# Designing a nanobody against a DUF4258 domain-containing protein

The site on this DUF4258 domain-containing protein poses a problem of mixed chemistry. Aromatic and aliphatic side chains lie among charged groups and exposed backbone, so a binder has to cover greasy surface without burying polar atoms that lack a partner. The binder here is a nanobody, a single antibody domain with three variable loops (CDR1, CDR2 and CDR3). All structures and outcomes below come from modelling, so they are plausible predictions that no experiment has checked.

Target sequence: MTELRYHMEPVMDLSDSVYYRNYRLTRHSIERYIERIGSDLGNMIADLDSSWLFDARNKRAARKVSASVYKSEQSGGWALTNGNAVFIVMPENKRHVIVTTLLMEGFK

Starting nanobody: QVQLQESGGGVVGPGGSLRLACAFSGRTSSISQIAWFRQTPGEERDFVAAIRFDTGSTSYGDFVEGRFTITRDNAKNTVNLQMNFLKPEDTADYYCAALVYDGGGPPKSYWGQGTQVTVSS

The two are predicted to dock like this:
Amino acid sequence: MTELRYHMEPVMDLSDSVYYRNYRLTRHSIERYIERIGSDLGNMIADLDSSWLFDARNKRAARKVSASVYKSEQSGGWALTNGNAVFIVMPENKRHVIVTTLLMEGFK
Amino acid sequence: QVQLQESGGGVVGPGGSLRLACAFSGRTSSISQIAWFRQTPGEERDFVAAIRFDTGSTSYGDFVEGRFTITRDNAKNTVNLQMNFLKPEDTADYYCAALVYDGGGPPKSYWGQGTQVTVSS
Repeated sequence: MTELRYHMEPVMDLSDSVYYRNYRLTRHSIERYIERIGSDLGNMIADLDSSWLFDARNKRAARKVSASVYKSEQSGGWALTNGNAVFIVMPENKRHVIVTTLLMEGFK
Repeated sequence: QVQLQESGGGVVGPGGSLRLACAFSGRTSSISQIAWFRQTPGEERDFVAAIRFDTGSTSYGDFVEGRFTITRDNAKNTVNLQMNFLKPEDTADYYCAALVYDGGGPPKSYWGQGTQVTVSS
């Protein structure tokens, strides 16, 4: 483990990133979650806590979602999902950056 | 290198109960969460329940409707699924899976072999 602190509560810095556990939730990913999922940061944290690894064989996923996940995987990233929200994740040192948030079945 | 083995499946009547166990071993300090999924032939796996190893937080699929409880037994290295008020719709193969973070890269999923639950009149 690096020197990075492990936060059990969400903590926001001056860049409007939120640090939670090993995650850094970017401002962009939070804005996309609110816009696309229609909820708030507290529910984003809860959804992350209940997420598991995205399965590329998932037939519910919109083609744009599957393509975004594939693109992330080609760059060394991955995706997490709770079945509704899809979080695109990239590594940053020992943290996991949530780069953006997608809706499983596509835009509303 | 996490190994999972399910047990406790069987045949019960409607309204009955079963308790499934997922024995986990290997590099267990890297486990982030263990989840139960279920699958019927020709369908995708459905999420049943998960427990996070860092917080003990639990989550459940909507169809559970309060009938199932996931717990972790640290002494036995098992994650258990207590299933009450079983319905014919709960008939499926039940799998446990571990999500493992083991460095800075992508996490890995490890899966058990499954245990059959059959609810029939």

Residues are numbered sequentially along each chain, with no antibody numbering scheme. At the start, the nanobody's CDR2 meets target Tyr6, Met8, Arg21 and Asp49, while CDR3 lies against target Trp52, Leu53, Trp78 and His96. Every substitution is in the nanobody, and each round is compared with the parent sequence, the best design up to that point.

Round 1. T55S/S109Q makes the modelled interaction stronger. In CDR2, Thr55 rests against target Met8, whereas the smaller Ser55 hydrogen-bonds to target Arg21. In CDR3, Ser109 only grazes target Leu53, but Gln109 is long enough to pack against it and hydrogen-bond to its backbone. Either new bond could account for the gain, and both substitutions enter the parent sequence.

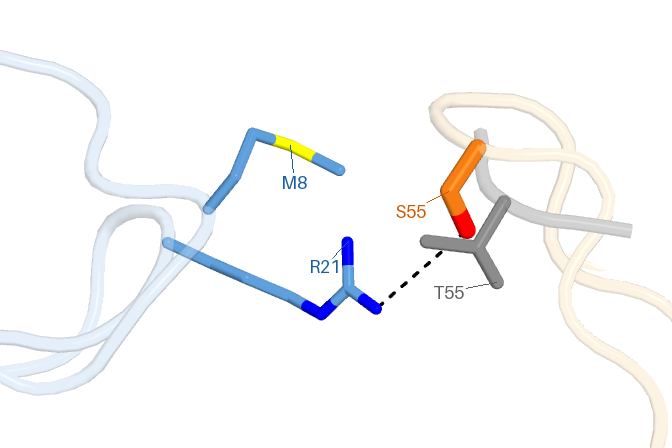
T55S near target Met8 and Arg21, with the old side chain in gray, the new one in orange and target residues in blue. Here and below, any dashes link polar atoms that lie close in one sampled model; some don't hold up in repeat predictions, and the text doesn't count them.

Round 2. With Y101F/G105P, both in CDR3, the modelled interaction gets weaker. Phe101 keeps the tyrosine's contacts with target Trp78 and His96, giving up only a hydroxyl. Gly105 hardly reaches target Trp78, while Pro105 lies against both Trp78 and Pro91. The added packing does not explain the decline, and the pair is dropped.

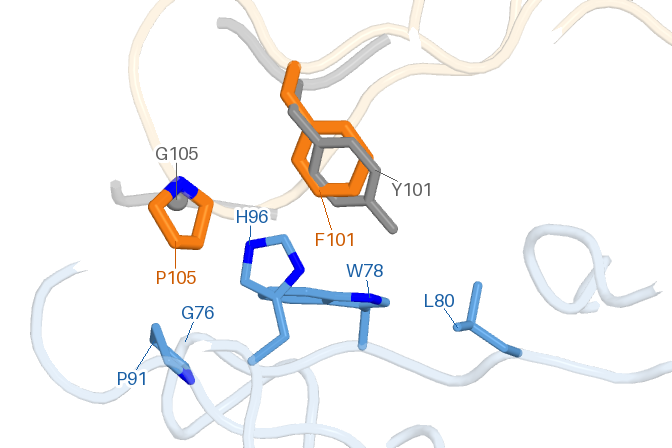
Y101F/G105P beside target Trp78, Pro91 and His96.

Round 3. D54L/D102E/G105P weakens the modelled interaction greatly, and no reliable bound arrangement emerges. In the parent sequence, CDR2's Asp54 hydrogen-bonds to target Tyr6 and forms a salt bridge with target Arg21. Leucine is capable of neither, which makes it a likely culprit. Asp102 has no lasting contact to lose and Gly105 very little, though either change could reshape CDR3.

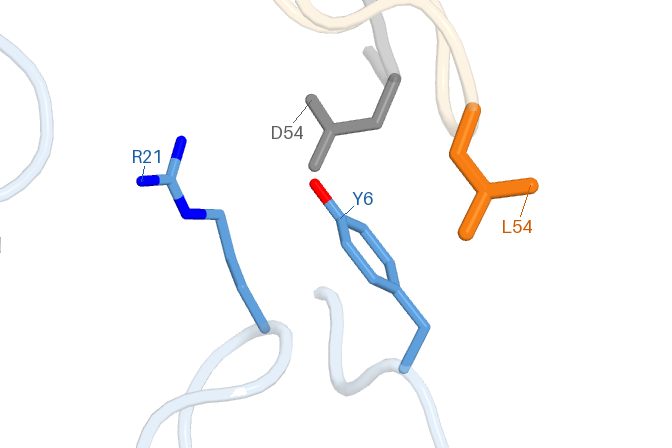
D54L with target Tyr6 and Arg21.

Round 4. Y101R/G105A gives a weaker modelled interaction. Arg101 stays against target His96 and hydrogen-bonds to target Tyr23, but gives up the tyrosine's packing on Trp78. Ala105 only brushes the target. Elsewhere, nanobody Leu99 gains contact with target Leu53, the Gly103 backbone bonds to target His96, and Ser59 leaves target Ser50. New hydrogen bonds evidently do not guarantee a net gain.

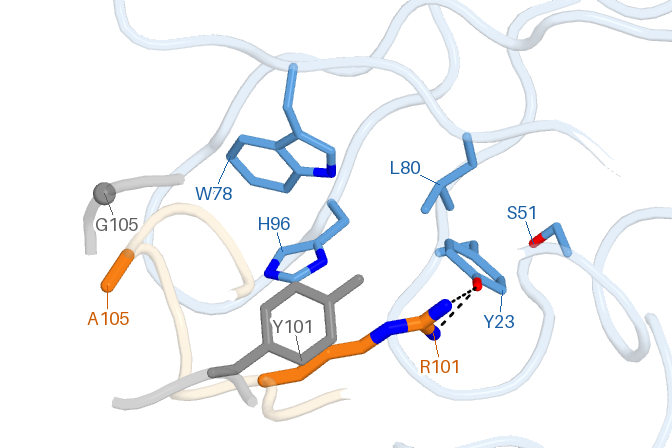
Y101R/G105A among target Tyr23, Trp78 and His96.

Round 5. After S32D/S59Y/G105P, the modelled interaction is much stronger. In CDR2, Ser59 touches only target Ser50, whereas Tyr59 spreads across the helical residues Ala46, Asp49 and Ser50 and hydrogen-bonds to Asp49. Pro105 again covers target Trp78 and Pro91, while CDR1's position 32 makes no steady contact before or after. Nanobody Glu44 gains contact with target Arg60, Ser55 loses its bond to target Arg21, and Tyr101 leaves target Trp78. A ring that both covers surface and bonds to a carboxylate is an attractive explanation, but the three effects are not separated. All three substitutions are carried forward.

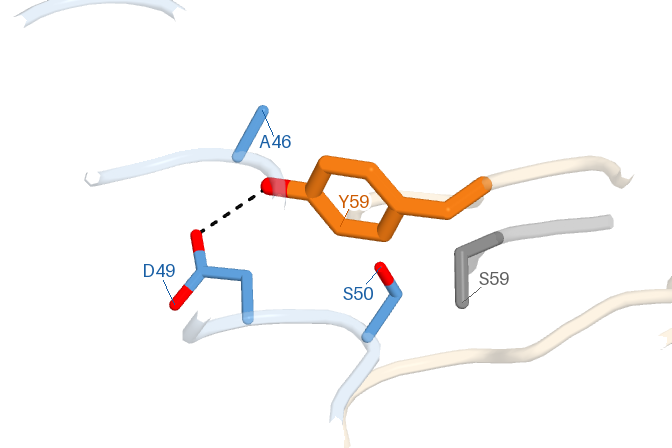
S59Y against target Ala46, Asp49 and Ser50.

Round 6. L99P/Y101F leaves the modelled interaction far weaker. In CDR3, Leu99 packs against target Leu53, which Pro99 scarcely reaches. Phe101 adds target Trp78 and Leu80 to its His96 contact. However, nanobody Arg52 loses its salt bridge to target Asp49, Pro106 leaves target Trp78, and Gln109 loses its backbone bond. Such scattered losses suggest that proline's constrained backbone may shift the loop and the fit around it.

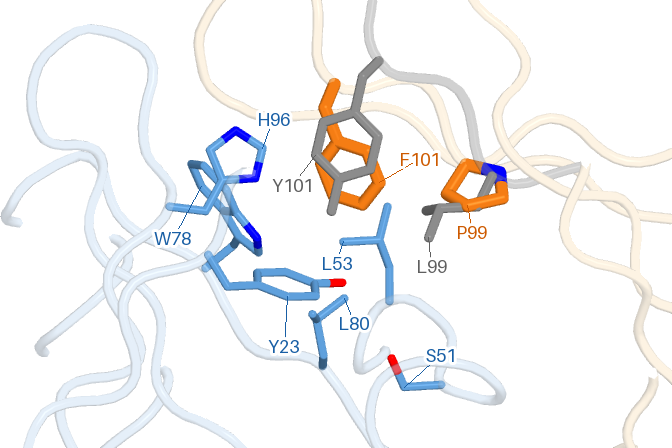
L99P/Y101F near target Leu53, Trp78, Leu80 and His96.

Round 7. The pair S55V/Y59R sharply weakens the modelled interaction. Val55 packs on target Met8, which Ser55 only skims. Arg59 still touches target Asp49 and Ser50 but lacks the tyrosine's hydrogen bond and Ala46 contact, and framework Glu44 loses its bond to the backbone of target Lys59. Arginine looks like a natural partner for Asp49, yet no salt bridge appears.

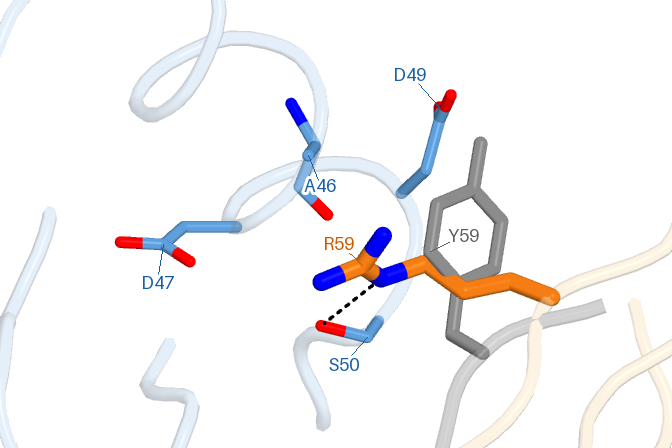
Y59R beside target Ala46, Asp49 and Ser50.

Round 8. Y59E/P106R also makes the modelled interaction much weaker. Glu59 retains only the contact with target Ser50, and its charge may be repelled by target Asp49. In CDR3, Arg106 packs on target Trp78 as the proline does and adds a bond to the backbone of Gly77. Its neighbour Pro105, however, comes away from target Trp78 and Pro91, so two separate patches suffer.

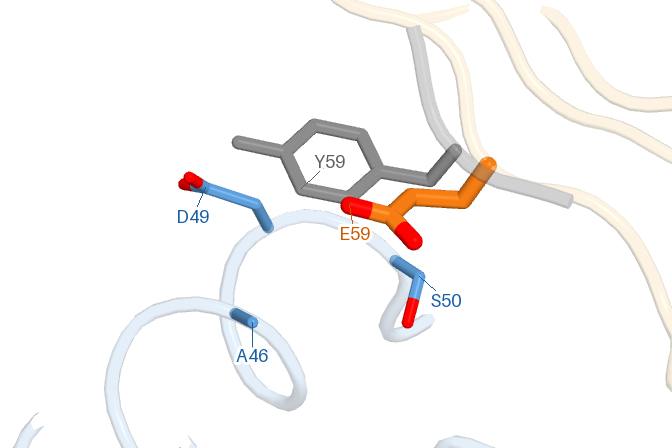
Y59E with target Ala46, Asp49 and Ser50.

Round 9. Under D54G/S55E/L99I the modelled interaction weakens severely, with no trustworthy placement of the nanobody. Glycine removes the side chain that bonds to target Tyr6 and Arg21, and an acid next door at 55 does not rescue the design. Ile99 also moves a branch closer to the backbone, which could disturb packing on target Leu53.

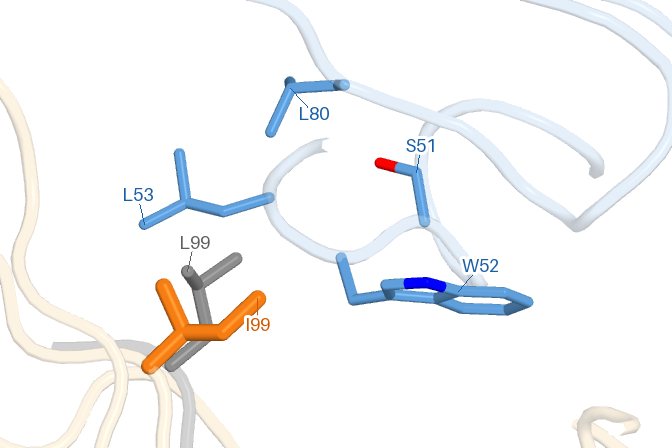
L99I near target Trp52, Leu53 and Leu80.

Round 10. Y59F/L99P/P107V produces a far weaker modelled interaction and no dependable complex. Phe59 lacks the hydroxyl needed to bond to target Asp49. The other substitutions replace CDR3 residues that rest on target Leu53 and Trp78, adding one proline and removing another. With the loop so altered, this round cannot tell us what the hydroxyl alone is worth.

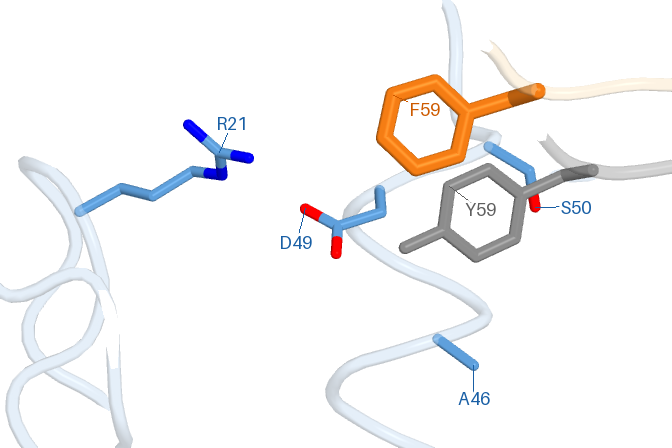
Y59F next to target Ala46, Asp49 and Ser50.

Round 11. R52L/L99Y/Y101F greatly weakens the modelled interaction, again leaving the placement uncertain. CDR2's Arg52 holds target Asp49 by both a salt bridge and a backbone hydrogen bond. Leucine would relieve the like-charge approach to target Arg21, but forfeits both bonds. Tyr99 brings extra bulk to the position facing target Leu53, and Phe101 removes a hydroxyl near target His96.

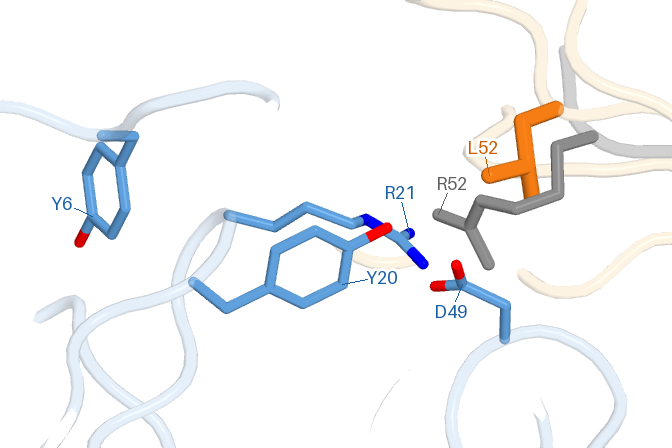
R52L near target Arg21 and Asp49.

Round 12. For Y59S/L99Q, the modelled interaction is much weaker. Returning to Ser59 leaves only a faint touch on target Ser50. Gln99 packs on target Trp52 and bonds to the backbone of Leu53, while Gln109 loses its own bond there. Nanobody Gln33 and Ala35 gain contact with target Trp52 as Phe47 loses it, and Arg52 loses its salt bridge. The interface seems to rearrange without making up for the missing ring and leucine.

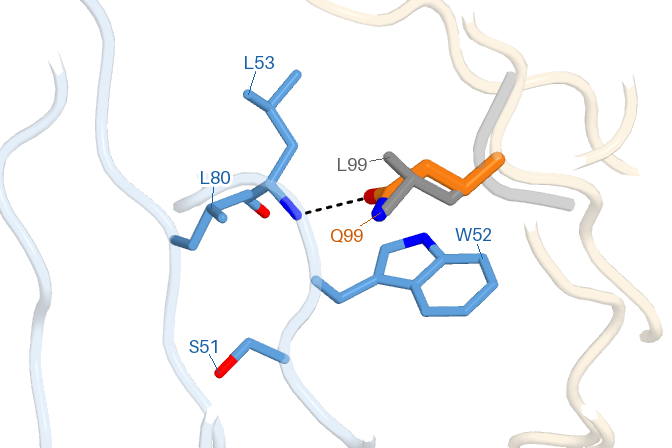
L99Q beside target Trp52 and Leu53.

Round 13. S55D/P105G/Q109S weakens the modelled interaction by a wide margin. Asp55 gains a salt bridge to target Arg21, but Arg52 loses its bridge to target Asp49 and Asp54 its bond to target Tyr6. Back at their starting identities, positions 105 and 109 make only glancing contact with target Trp78 and Leu53, although Tyr101 regains Trp78. One new ion pair appears poor compensation for these losses.

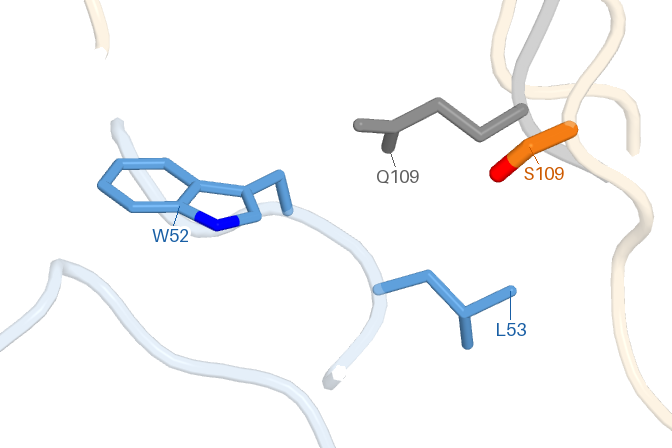
Q109S next to target Trp52 and Leu53.

Round 14. With R52H/D54W, the modelled interaction becomes far weaker. His52 keeps the bond to the backbone of target Asp49 but not the salt bridge. Trp54 packs on target Met8 and Arg21, giving up the aspartate's bonds to Tyr6 and Arg21. Nanobody Asp32 now pairs with target Arg21, yet the design still suffers. Both substitutions lie in CDR2, which suggests that its original charge pairing matters more than added bulk.

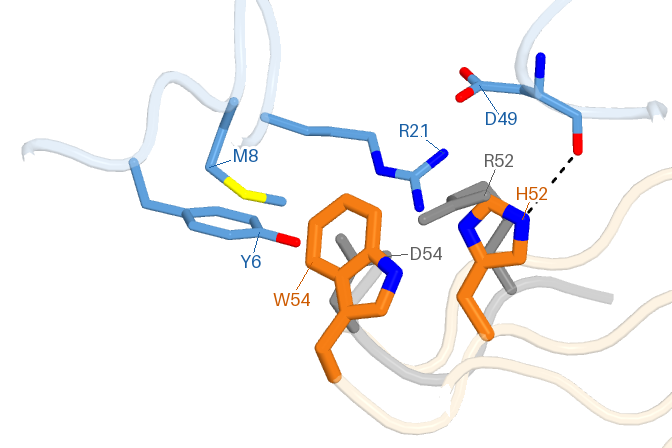
R52H/D54W among target Tyr6, Met8, Arg21 and Asp49.

Round 15. S55P/P107L/K108R makes the modelled interaction much weaker, and no convincing bound structure results. Ser55 and Lys108 contact the target only lightly, whereas Pro107 rests on target Trp78. Adding a proline to CDR2 and removing one from CDR3 could distort either loop.

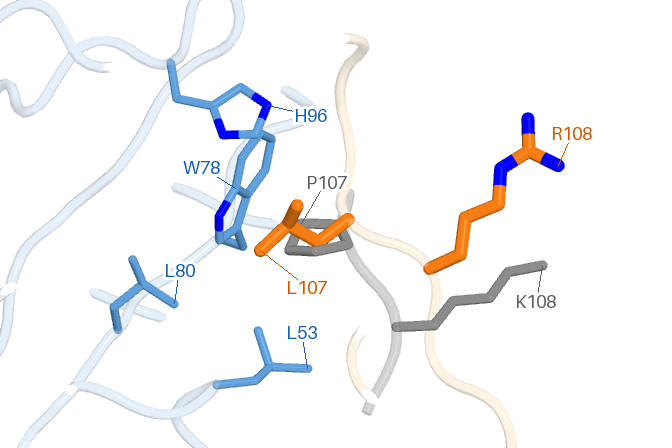
P107L/K108R near target Leu53 and Trp78.

Round 16. L99F/K108W brings a steep weakening of the modelled interaction, with the nanobody's position unresolved. Leu99 packs on target Leu53 and Lys108 just reaches it. Two large rings may crowd this area, though without a reliable structure that remains conjecture.

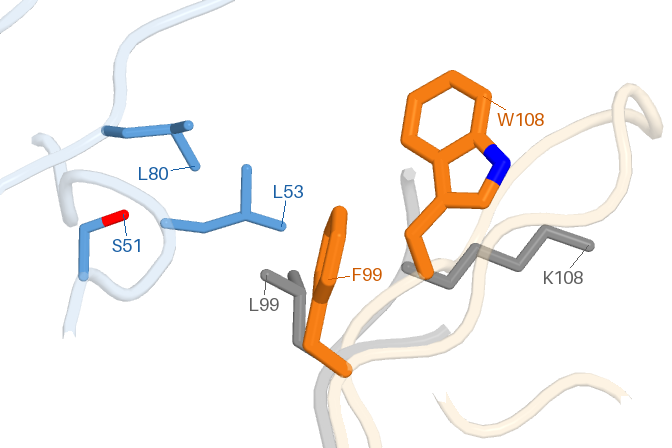
L99F/K108W laid onto the parent sequence's pose, near target Ser51, Leu53 and Leu80.

Round 17. R52K/L99F leaves the modelled interaction far weaker. Phe99 keeps contact with target Leu53 and adds Leu80. Lys52 remains near the like charge of target Arg21 but loses all of the arginine's contacts with target Asp49. Positive charge alone seems insufficient, probably because arginine's broad guanidinium group can engage side chain and backbone together.

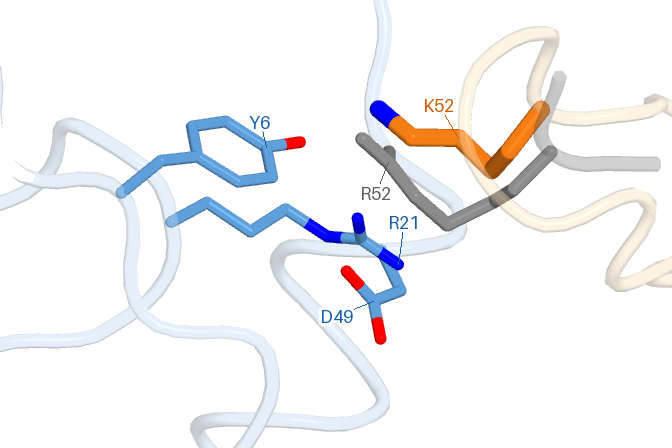
R52K with target Tyr6, Arg21 and Asp49.

Round 18. Following L99I/K108Q, the modelled interaction is much weaker. Gln108 grazes target Leu53 just as the lysine does, while Ile99 trades leucine's packing for marginal contact with target Leu53 and Leu80. Side-chain shape at 99 is a plausible cause, although the lost charge at 108 may contribute.

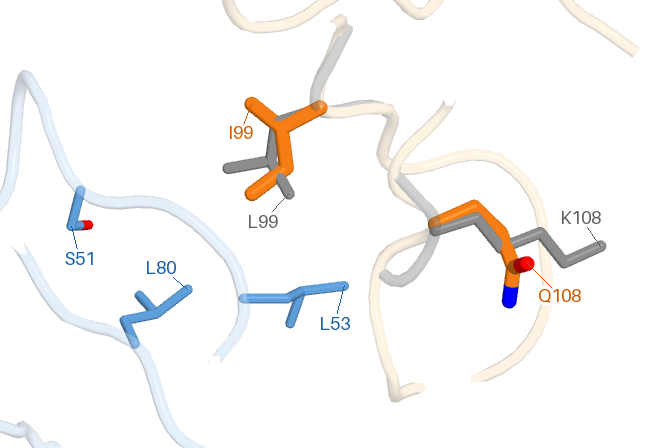
L99I/K108Q beside target Ser51, Leu53 and Leu80.

The best design overall is the parent sequence from round 5, carrying S32D/T55S/S59Y/G105P/S109Q. Its interface is modelled with confidence, and its predicted interaction is much stronger than that of the starting nanobody.

Final nanobody: QVQLQESGGGVVGPGGSLRLACAFSGRTSSIDQIAWFRQTPGEERDFVAAIRFDSGSTYYGDFVEGRFTITRDNAKNTVNLQMNFLKPEDTADYYCAALVYDGGPPPKQYWGQGTQVTVSS

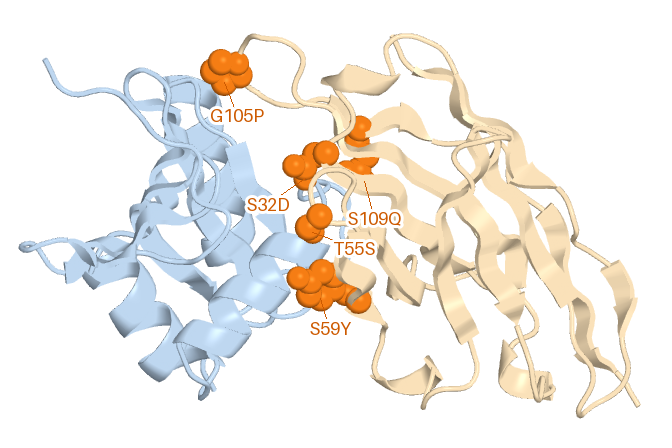
The whole final complex, with the target in pale blue, the nanobody in pale orange and side chains that differ from the start as orange spheres.

For this target, the predictions favor precise polar pairing in CDR2: arginine at 52 for target Asp49, aspartate at 54 for target Tyr6 and Arg21, and tyrosine at 59 to cover the helix and bond to Asp49. In CDR3 they favor leucine at 99 and glutamine at 109 against target Leu53, tyrosine at 101 against target His96, and prolines at 105 to 107 over target Trp78. Around these, nanobody Phe37 and Phe47 cover target Trp52, while Gln33 and Glu44 bond to target backbone.

The predictions argue against removing the charges at 52 and 54, treating lysine as equivalent to arginine, putting a small or charged residue at 59, or changing the shape of Leu99. Because substitutions always come in groups here, these preferences are inferences, best supported where several rounds agree. An extra contact is a poor bargain in these models when it comes with the loss of established ones.